Interviewer: The target is an LtfC/p132/Gp6 beta-sandwich domain-containing protein from Actinomycetes: MTDIRRPTPTGNLNLPTVGDFTVSYEFSDGSDFPSAAELYFLIGRASGPQTRWDFTINGGVATLKIESEAVAQVKPQTPFWLMLGDLSTSPSTELEILTGRVKKVNANG

The starting nanobody, numbered sequentially like the target, is: QLQLVESGGGLVQAGGSMRLSCAASRNIIDYHMGWHRQAPGKQRELVAKIEGILLMYADSVKGRFTISRDNTKNTVYLQMNSLKVEDTAVYYCAAQDYRTLYEYWGQGTQVTVSS

Computed backbone of the complex, before any changes:
Amino acid sequence: MTDIRRPTPTGNLNLPTVGDFTVSYEFSDGSDFPSAAELYFLIGRASGPQTRWDFTINGGVATLKIESEAVAQVKPQTPFWLMLGDLSTSPSTELEILTGRVKKVNANG
Amino acid sequence: QLQLVESGGGLVQAGGSMRLSCAASRNIIDYHMGWHRQAPGKQRELVAKIEGILLMYADSVKGRFTISRDNTKNTVYLQMNSLKVEDTAVYYCAAQDYRTLYEYWGQGTQVTVSS
């Protein structure tokens, strides 16, 4: 199998137009997150102000809940990155997991 | 073009287990793969998704369903345990291209959970 280094996957960050945003992630291989790990969204153009939403990590599961007021402030088409950091190194190691743009969706969609 | 064909659906009693398969017509390594379902009279909803190295599950299926993939067989699975009547739906396999975000969908397979 010949595999050239793959670019960061692109996706949508689907935020509700009304209500809280919740999401949980696990690694596909079943691994726990590293003990000094961070998982967070960066939302906003890299050249400008960015909002950071941090996950709460428990073992192999990272969970995020953002209250509706903060969710509502994020505009459609805003760029985002899902970042995995390892704080055990100095400087810390950062990996882009997913990148793309915000999409506003109906509450049940 | 990517074609997706689901199999493994059918009738099962509540509390039982069932495994769905989704065969892709080509390599799936560069796709977000997922399962969605649509019950009668309801909107289609995400059940489970593989996004790169991360998995996500709908709250209603956490702990009961497991999504997995076998890249050597270009196949994605949904293992469904502790089935409830509320899990009755048509289950669809979906693939989303990592770069273009174009979505491909299978034809669906019916899962019916009887009490």

Designer: All structures and binding changes here come from computational predictions, not measurements.

Interviewer: Does Tyr98→Leu in CDR3 make the binder less effective?

Designer: Yes, it is predicted to be far less effective. Tyr98 rests against target Pro9 and hydrogen-bonds through its backbone to target Thr10. The leucine variant cannot be placed reliably, so the cause is unclear.

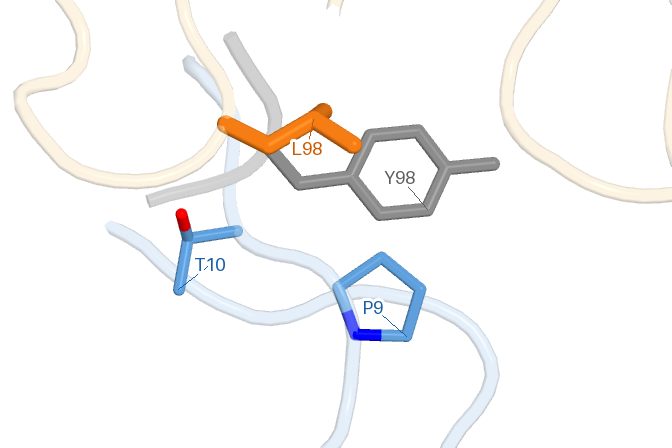
Tyr98→Leu, with the old side chain gray, the new one orange, and target Pro9 and Thr10 blue. The close-ups each come from a single predicted structure, whose polar contacts are dashed; the text follows the consensus of the predictions, so the two can differ.

Interviewer: I'm curious whether Leu55→Lys in CDR2 holds the target more firmly.

Designer: Yes, more firmly in the model, and it is carried forward. Lysine keeps the backbone hydrogen bond to target Glu26 and the contact with target Ser28. It also lies against Glu26, whose negative charge may suit it, while binder Met56 gains contact with target Val23.

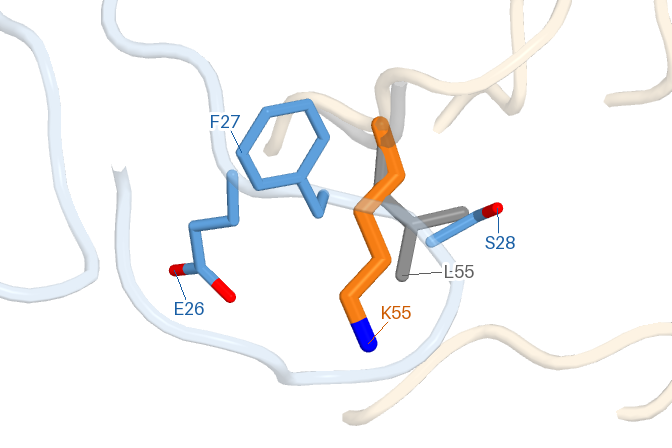
Leu55→Lys beside target Glu26, Phe27 and Ser28.

Interviewer: Should Met56→Trp + Tyr57→Asp in CDR2 be avoided?

Designer: Yes, predicted binding drops. Tryptophan keeps target Tyr25 but loses Val23, and aspartate puts a negative charge beside target Glu26, where tyrosine had packed. Binder Lys62 also loses its hydrogen bond to target Ser24. Repulsion is plausible, but neither substitution is isolated.

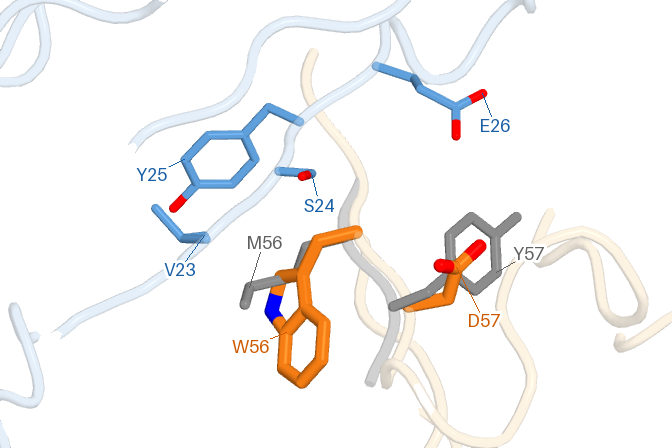
Met56→Trp + Tyr57→Asp along target Val23 to Glu26.

Interviewer: Does Met56→Leu weaken binding?

Designer: No, computed binding is about equal. Leucine gives up target Val23 but still meets target Tyr25, which may be hydrophobic contact enough. The best design so far keeps methionine.

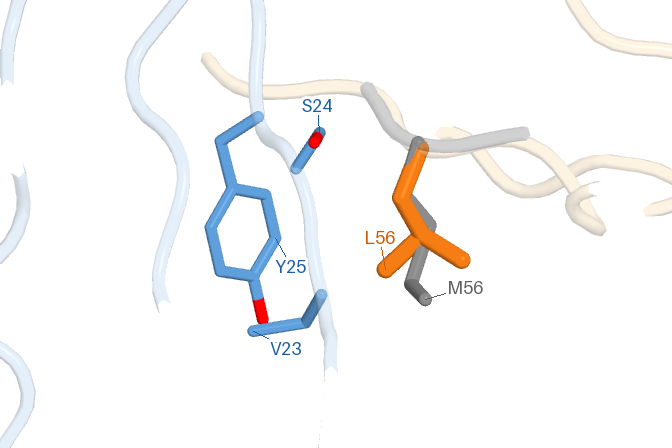
Met56→Leu with target Val23, Ser24 and Tyr25.

Interviewer: Does Tyr98→Thr give a firmer hold than the best design so far?

Designer: No, the predicted hold is about as firm, so tyrosine stays. Threonine preserves the contact with target Pro9 and both hydrogen bonds to target Thr10, although binder Glu51 loses its bond to target Tyr25. The aromatic ring appears dispensable.

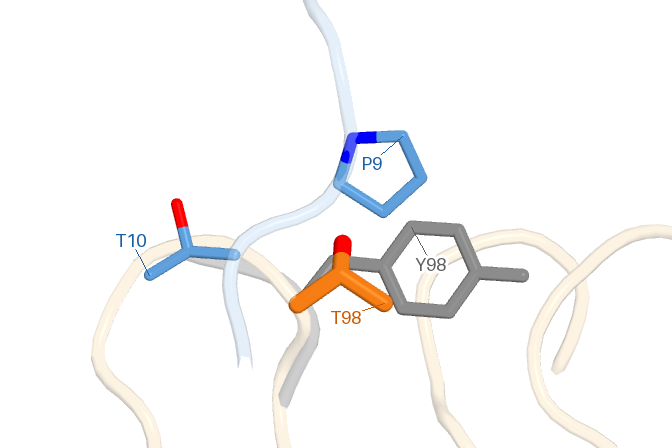
Tyr98→Thr beside target Pro9 and Thr10.

Interviewer: Should Lys55→His be avoided?

Designer: Yes, modelled binding falls sharply. Histidine adds a hydrogen bond to target Ser28, and new backbone bonds form nearby, but packing against target Glu26 disappears, as does binder Lys62's bond to target Ser24. More hydrogen bonds need not mean a better interface, though these contacts hardly explain so large a fall.

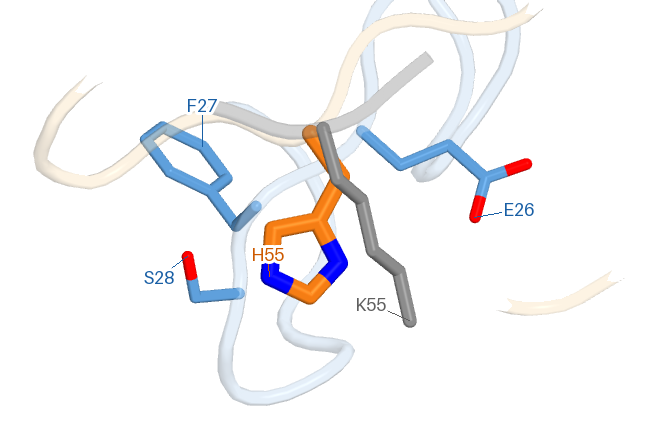
Lys55→His near target Glu26, Phe27 and Ser28.

Interviewer: Does Tyr57→Lys + Tyr98→Ser make the binder less effective?

Designer: No, it is expected to be about equally effective, and neither is kept. Lysine turns packing against target Glu26 into a salt bridge. Serine retains target Pro9 but loses a hydrogen bond to target Thr10, and binder Glu51's bond to target Tyr25 goes too. Gains and losses may cancel.

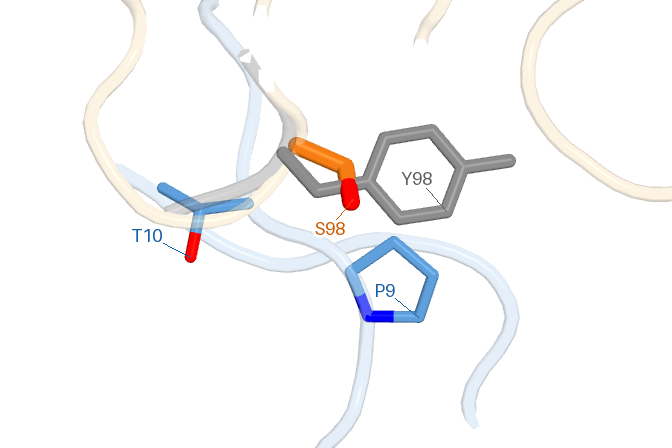
Tyr98→Ser with target Pro9 and Thr10.

Interviewer: I wonder whether Leu54→Asp in CDR2 tightens binding.

Designer: No, predicted binding is far weaker, with no dependable bound arrangement. Leu54 nestles against target Tyr25, Phe27 and Ile97. Burying a charge among those largely nonpolar side chains is probably costly.

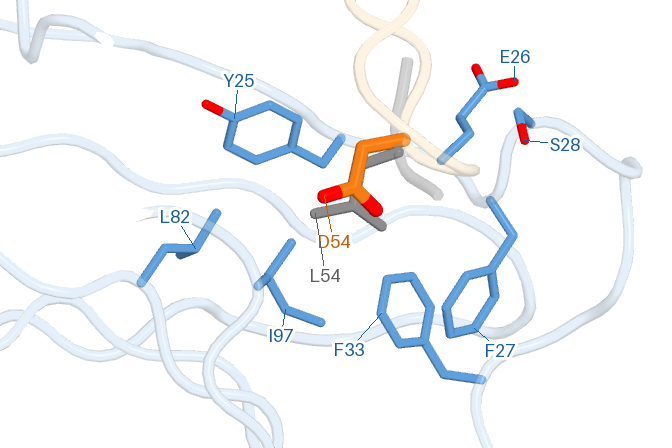
Leu54→Asp laid onto the earlier design's pose, among target residues including Tyr25, Phe27 and Ile97.

Interviewer: Is Ile50→Asn + Leu54→Tyr in CDR2 something to avoid?

Designer: Yes, computed binding drops steeply, and the variant's placement is uncertain. Ile50 only grazes target Ser28, whereas Leu54 occupies that hydrophobic patch. Tyrosine may be too bulky, or asparagine may unsettle the loop; this pair cannot distinguish them.

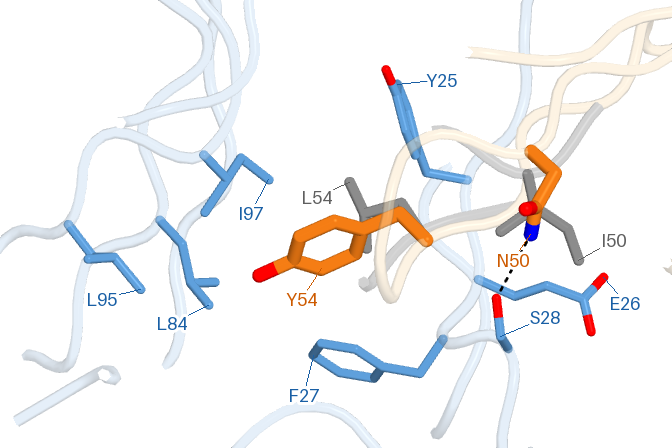
Ile50→Asn + Leu54→Tyr near target Tyr25, Phe27, Ser28 and Ile97.

Interviewer: Does Ile29→Tyr in CDR1 weaken binding?

Designer: No, the prediction is about the same, and isoleucine stays. In the best design so far, Ile29 has no consistent target partner. Tyrosine reaches target Arg6, but that contact seems to add little.

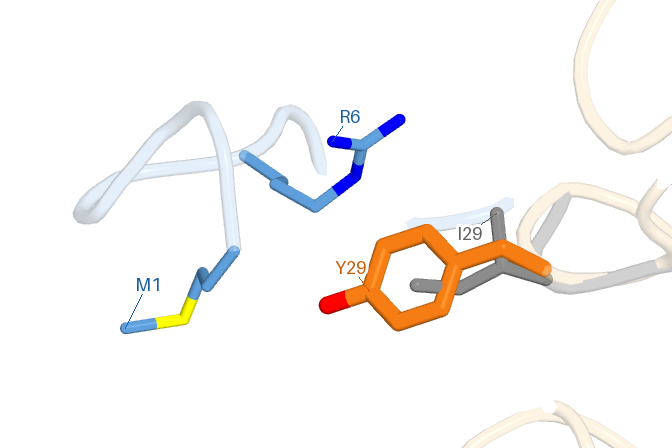
Ile29→Tyr with target Met1 and Arg6.

Interviewer: Is the target held more firmly with Leu101→Gly in CDR3?

Designer: No, less firmly in the model. Leucine lies against target Thr10 and Gly11, while glycine makes no lasting contact. Removing the side chain entirely may cost packing and loosen the loop.

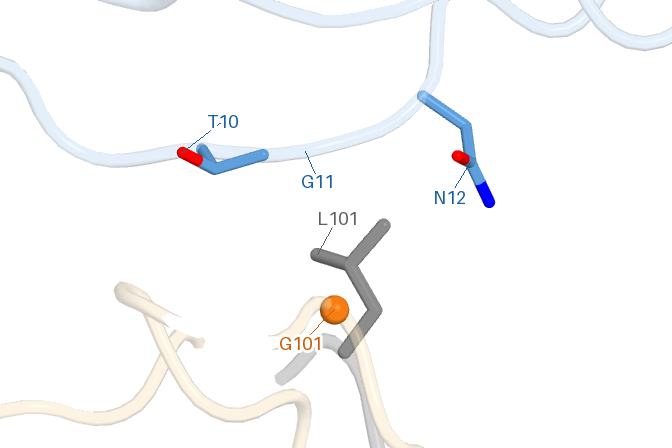
Leu101→Gly beside target Thr10, Gly11 and Asn12.

Interviewer: Should Ile53→Tyr + Leu54→Trp in CDR2 be avoided?

Designer: Yes, predicted binding is far worse, and no trustworthy complex emerges. Both original residues press against target Phe27 and Ile97, and Ile53's backbone hydrogen-bonds to target Ser28. Two large aromatics may overcrowd the patch, though their separate effects are unknown.

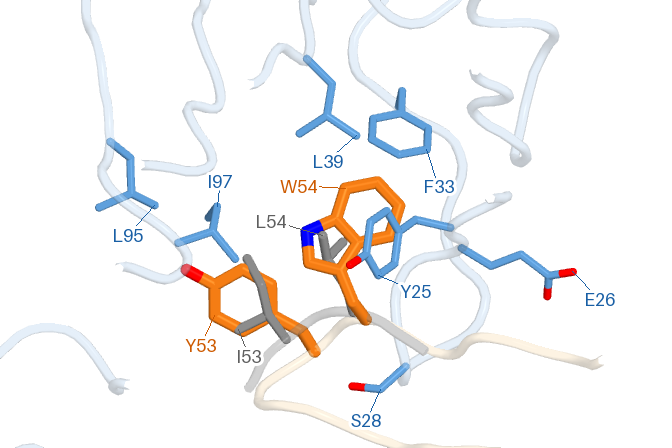
Ile53→Tyr + Leu54→Trp laid onto the earlier design's pose, near target Tyr25, Ser28 and Ile97.

Interviewer: Does Gly52→Ser in CDR2 + Leu101→Ala in CDR3 make the binder less effective?

Designer: No, it is predicted to be more effective, and both are carried forward. Where glycine merely brushed target Ser28, serine touches target Ile97 and hydrogen-bonds to its backbone. Alanine keeps only light contact with target Thr10. Binder Glu51 gains packing against target Leu98 and binder Gln96 bonds to target Asn12, while binder Tyr57 leaves target Glu26. Serine's contacts look useful, but the gain belongs to the pair.

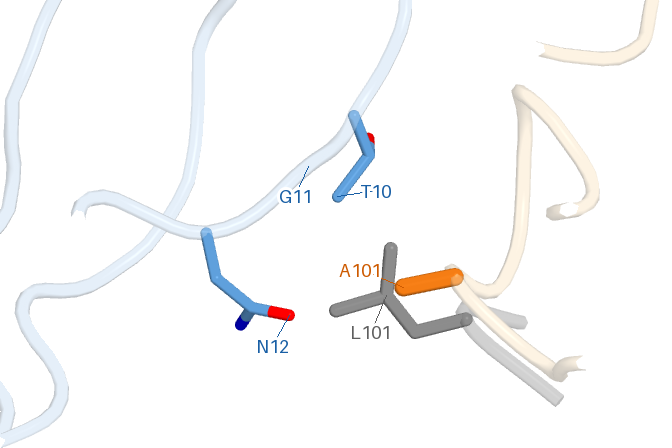
Leu101→Ala beside target Thr10, Gly11 and Asn12.

Interviewer: I'm curious whether Ser52→Met gives a firmer hold.

Designer: No, the modelled hold is much weaker. Methionine meets target Pro9 but gives up both interactions with target Ile97, and binder Gln96 loses its bond to target Asn12. A small hydrogen-bonding side chain seems a better fit.

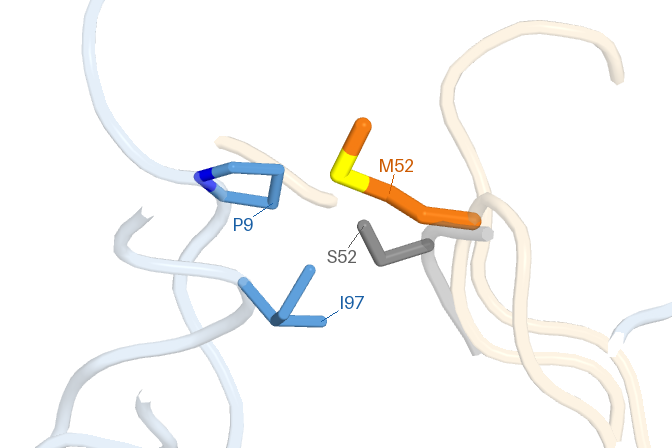
Ser52→Met with target Pro9 and Ile97.

Interviewer: Should Tyr98→Leu be avoided in this newer background?

Designer: Yes, predicted binding again drops sharply. Leucine still touches target Pro9, but one hydrogen bond to target Thr10 disappears, along with binder Gln96's bond to target Asn12. The residues tolerated here all carry a hydroxyl, though the contacts do not establish that as the reason.

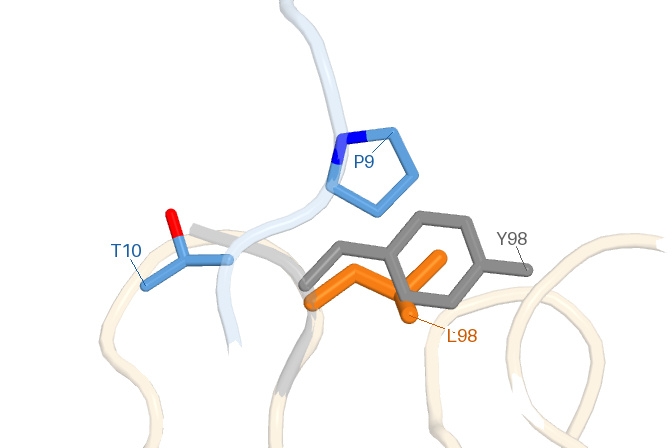
Tyr98→Leu near target Pro9 and Thr10.

Interviewer: Does Met56→Leu weaken the best design so far?

Designer: No, computed binding improves, and leucine is carried forward. Both side chains rest against target Tyr25, so the contacts do not explain the gain. This substitution was neutral earlier, suggesting that its value depends on the surrounding sequence.

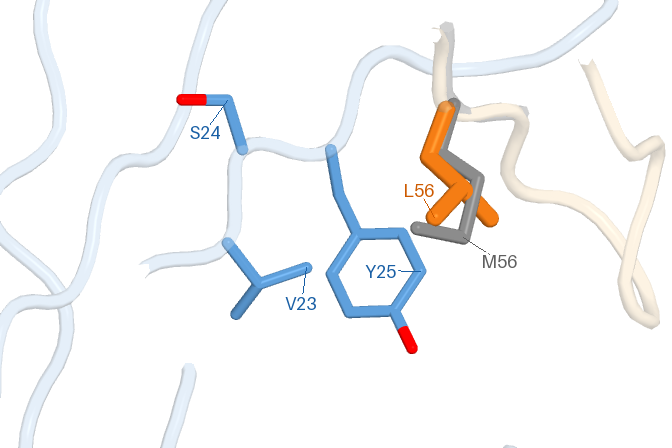
Met56→Leu beside target Val23, Ser24 and Tyr25.

Interviewer: Does His32→Asn in CDR1 + Arg99→Thr in CDR3 hold the target more firmly?

Designer: No, far less firmly in the prediction. Asparagine, like histidine, hydrogen-bonds to the backbone of target Thr10, and binder position 99 only skims that residue either way. These contacts leave the loss unexplained.

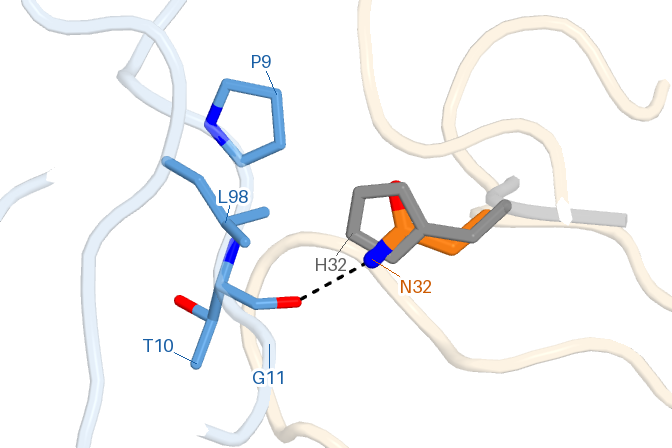
His32→Asn with target Pro9, Thr10, Gly11 and Leu98.

Interviewer: Should His32→Asn alone be avoided?

Designer: Yes, modelled binding falls steeply even with binder Arg99 intact. The bond to target Thr10 survives, but binder Ser52 loses its bond to target Ile97. Histidine's ring may help organize the interface in a way asparagine cannot.

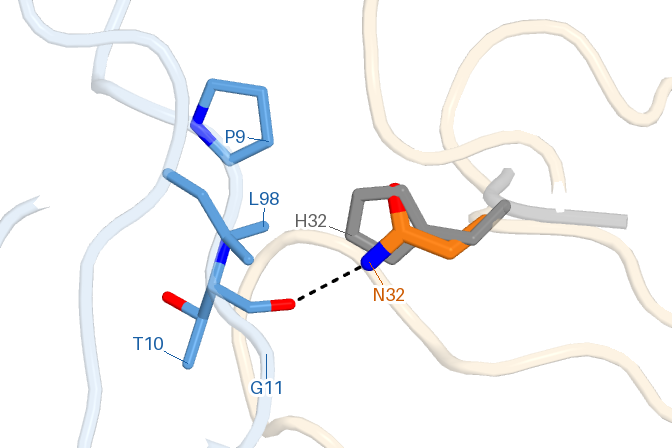
His32→Asn near target Pro9, Thr10, Gly11 and Leu98.

Interviewer: Which design is best overall?

Designer: The one carrying Gly52→Ser + Leu55→Lys + Met56→Leu + Leu101→Ala. It is predicted to bind far better than the start, with a confidently modelled interface. Its sequence is: QLQLVESGGGLVQAGGSMRLSCAASRNIIDYHMGWHRQAPGKQRELVAKIESILKLYADSVKGRFTISRDNTKNTVYLQMNSLKVEDTAVYYCAAQDYRTAYEYWGQGTQVTVSS

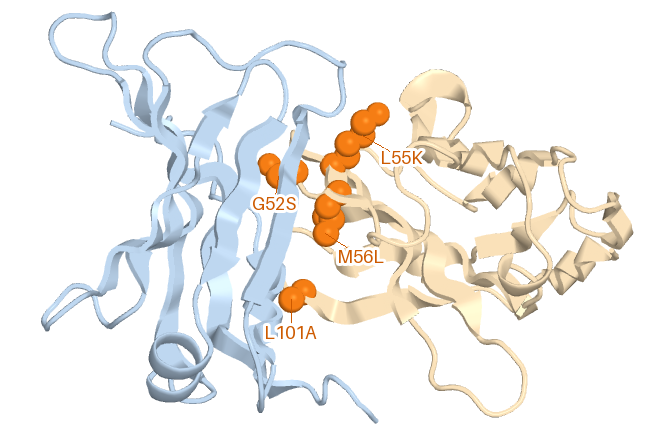
The whole final complex, with the target pale blue, the binder pale orange, and side chains that differ from the start as orange spheres.

Interviewer: What does this target want from a binder?

Designer: The predictions favor an interface centered on CDR2. Binder Ile53 and Leu54 supply medium-sized aliphatic side chains to the target's Tyr25, Phe27 and Ile97 patch, with Leu56 alongside. Around them, the binder's small, polar Ser52 bonds to target Ile97, Glu51 bonds to target Tyr25, and the long, positive Lys55 lies along target Glu26.

At the target's Pro9 and Thr10, they favor histidine at binder position 32 and preserved backbone hydrogen bonds from position 98, where tyrosine or threonine serves. Alanine suffices at binder position 101, at least together with Ser52.

They disfavor aspartate at binder position 54, paired aromatics at 53 and 54, methionine at 52, histidine at 55, asparagine at 32, leucine at 98 and glycine at 101. A negative charge facing target Glu26 is probably best avoided too.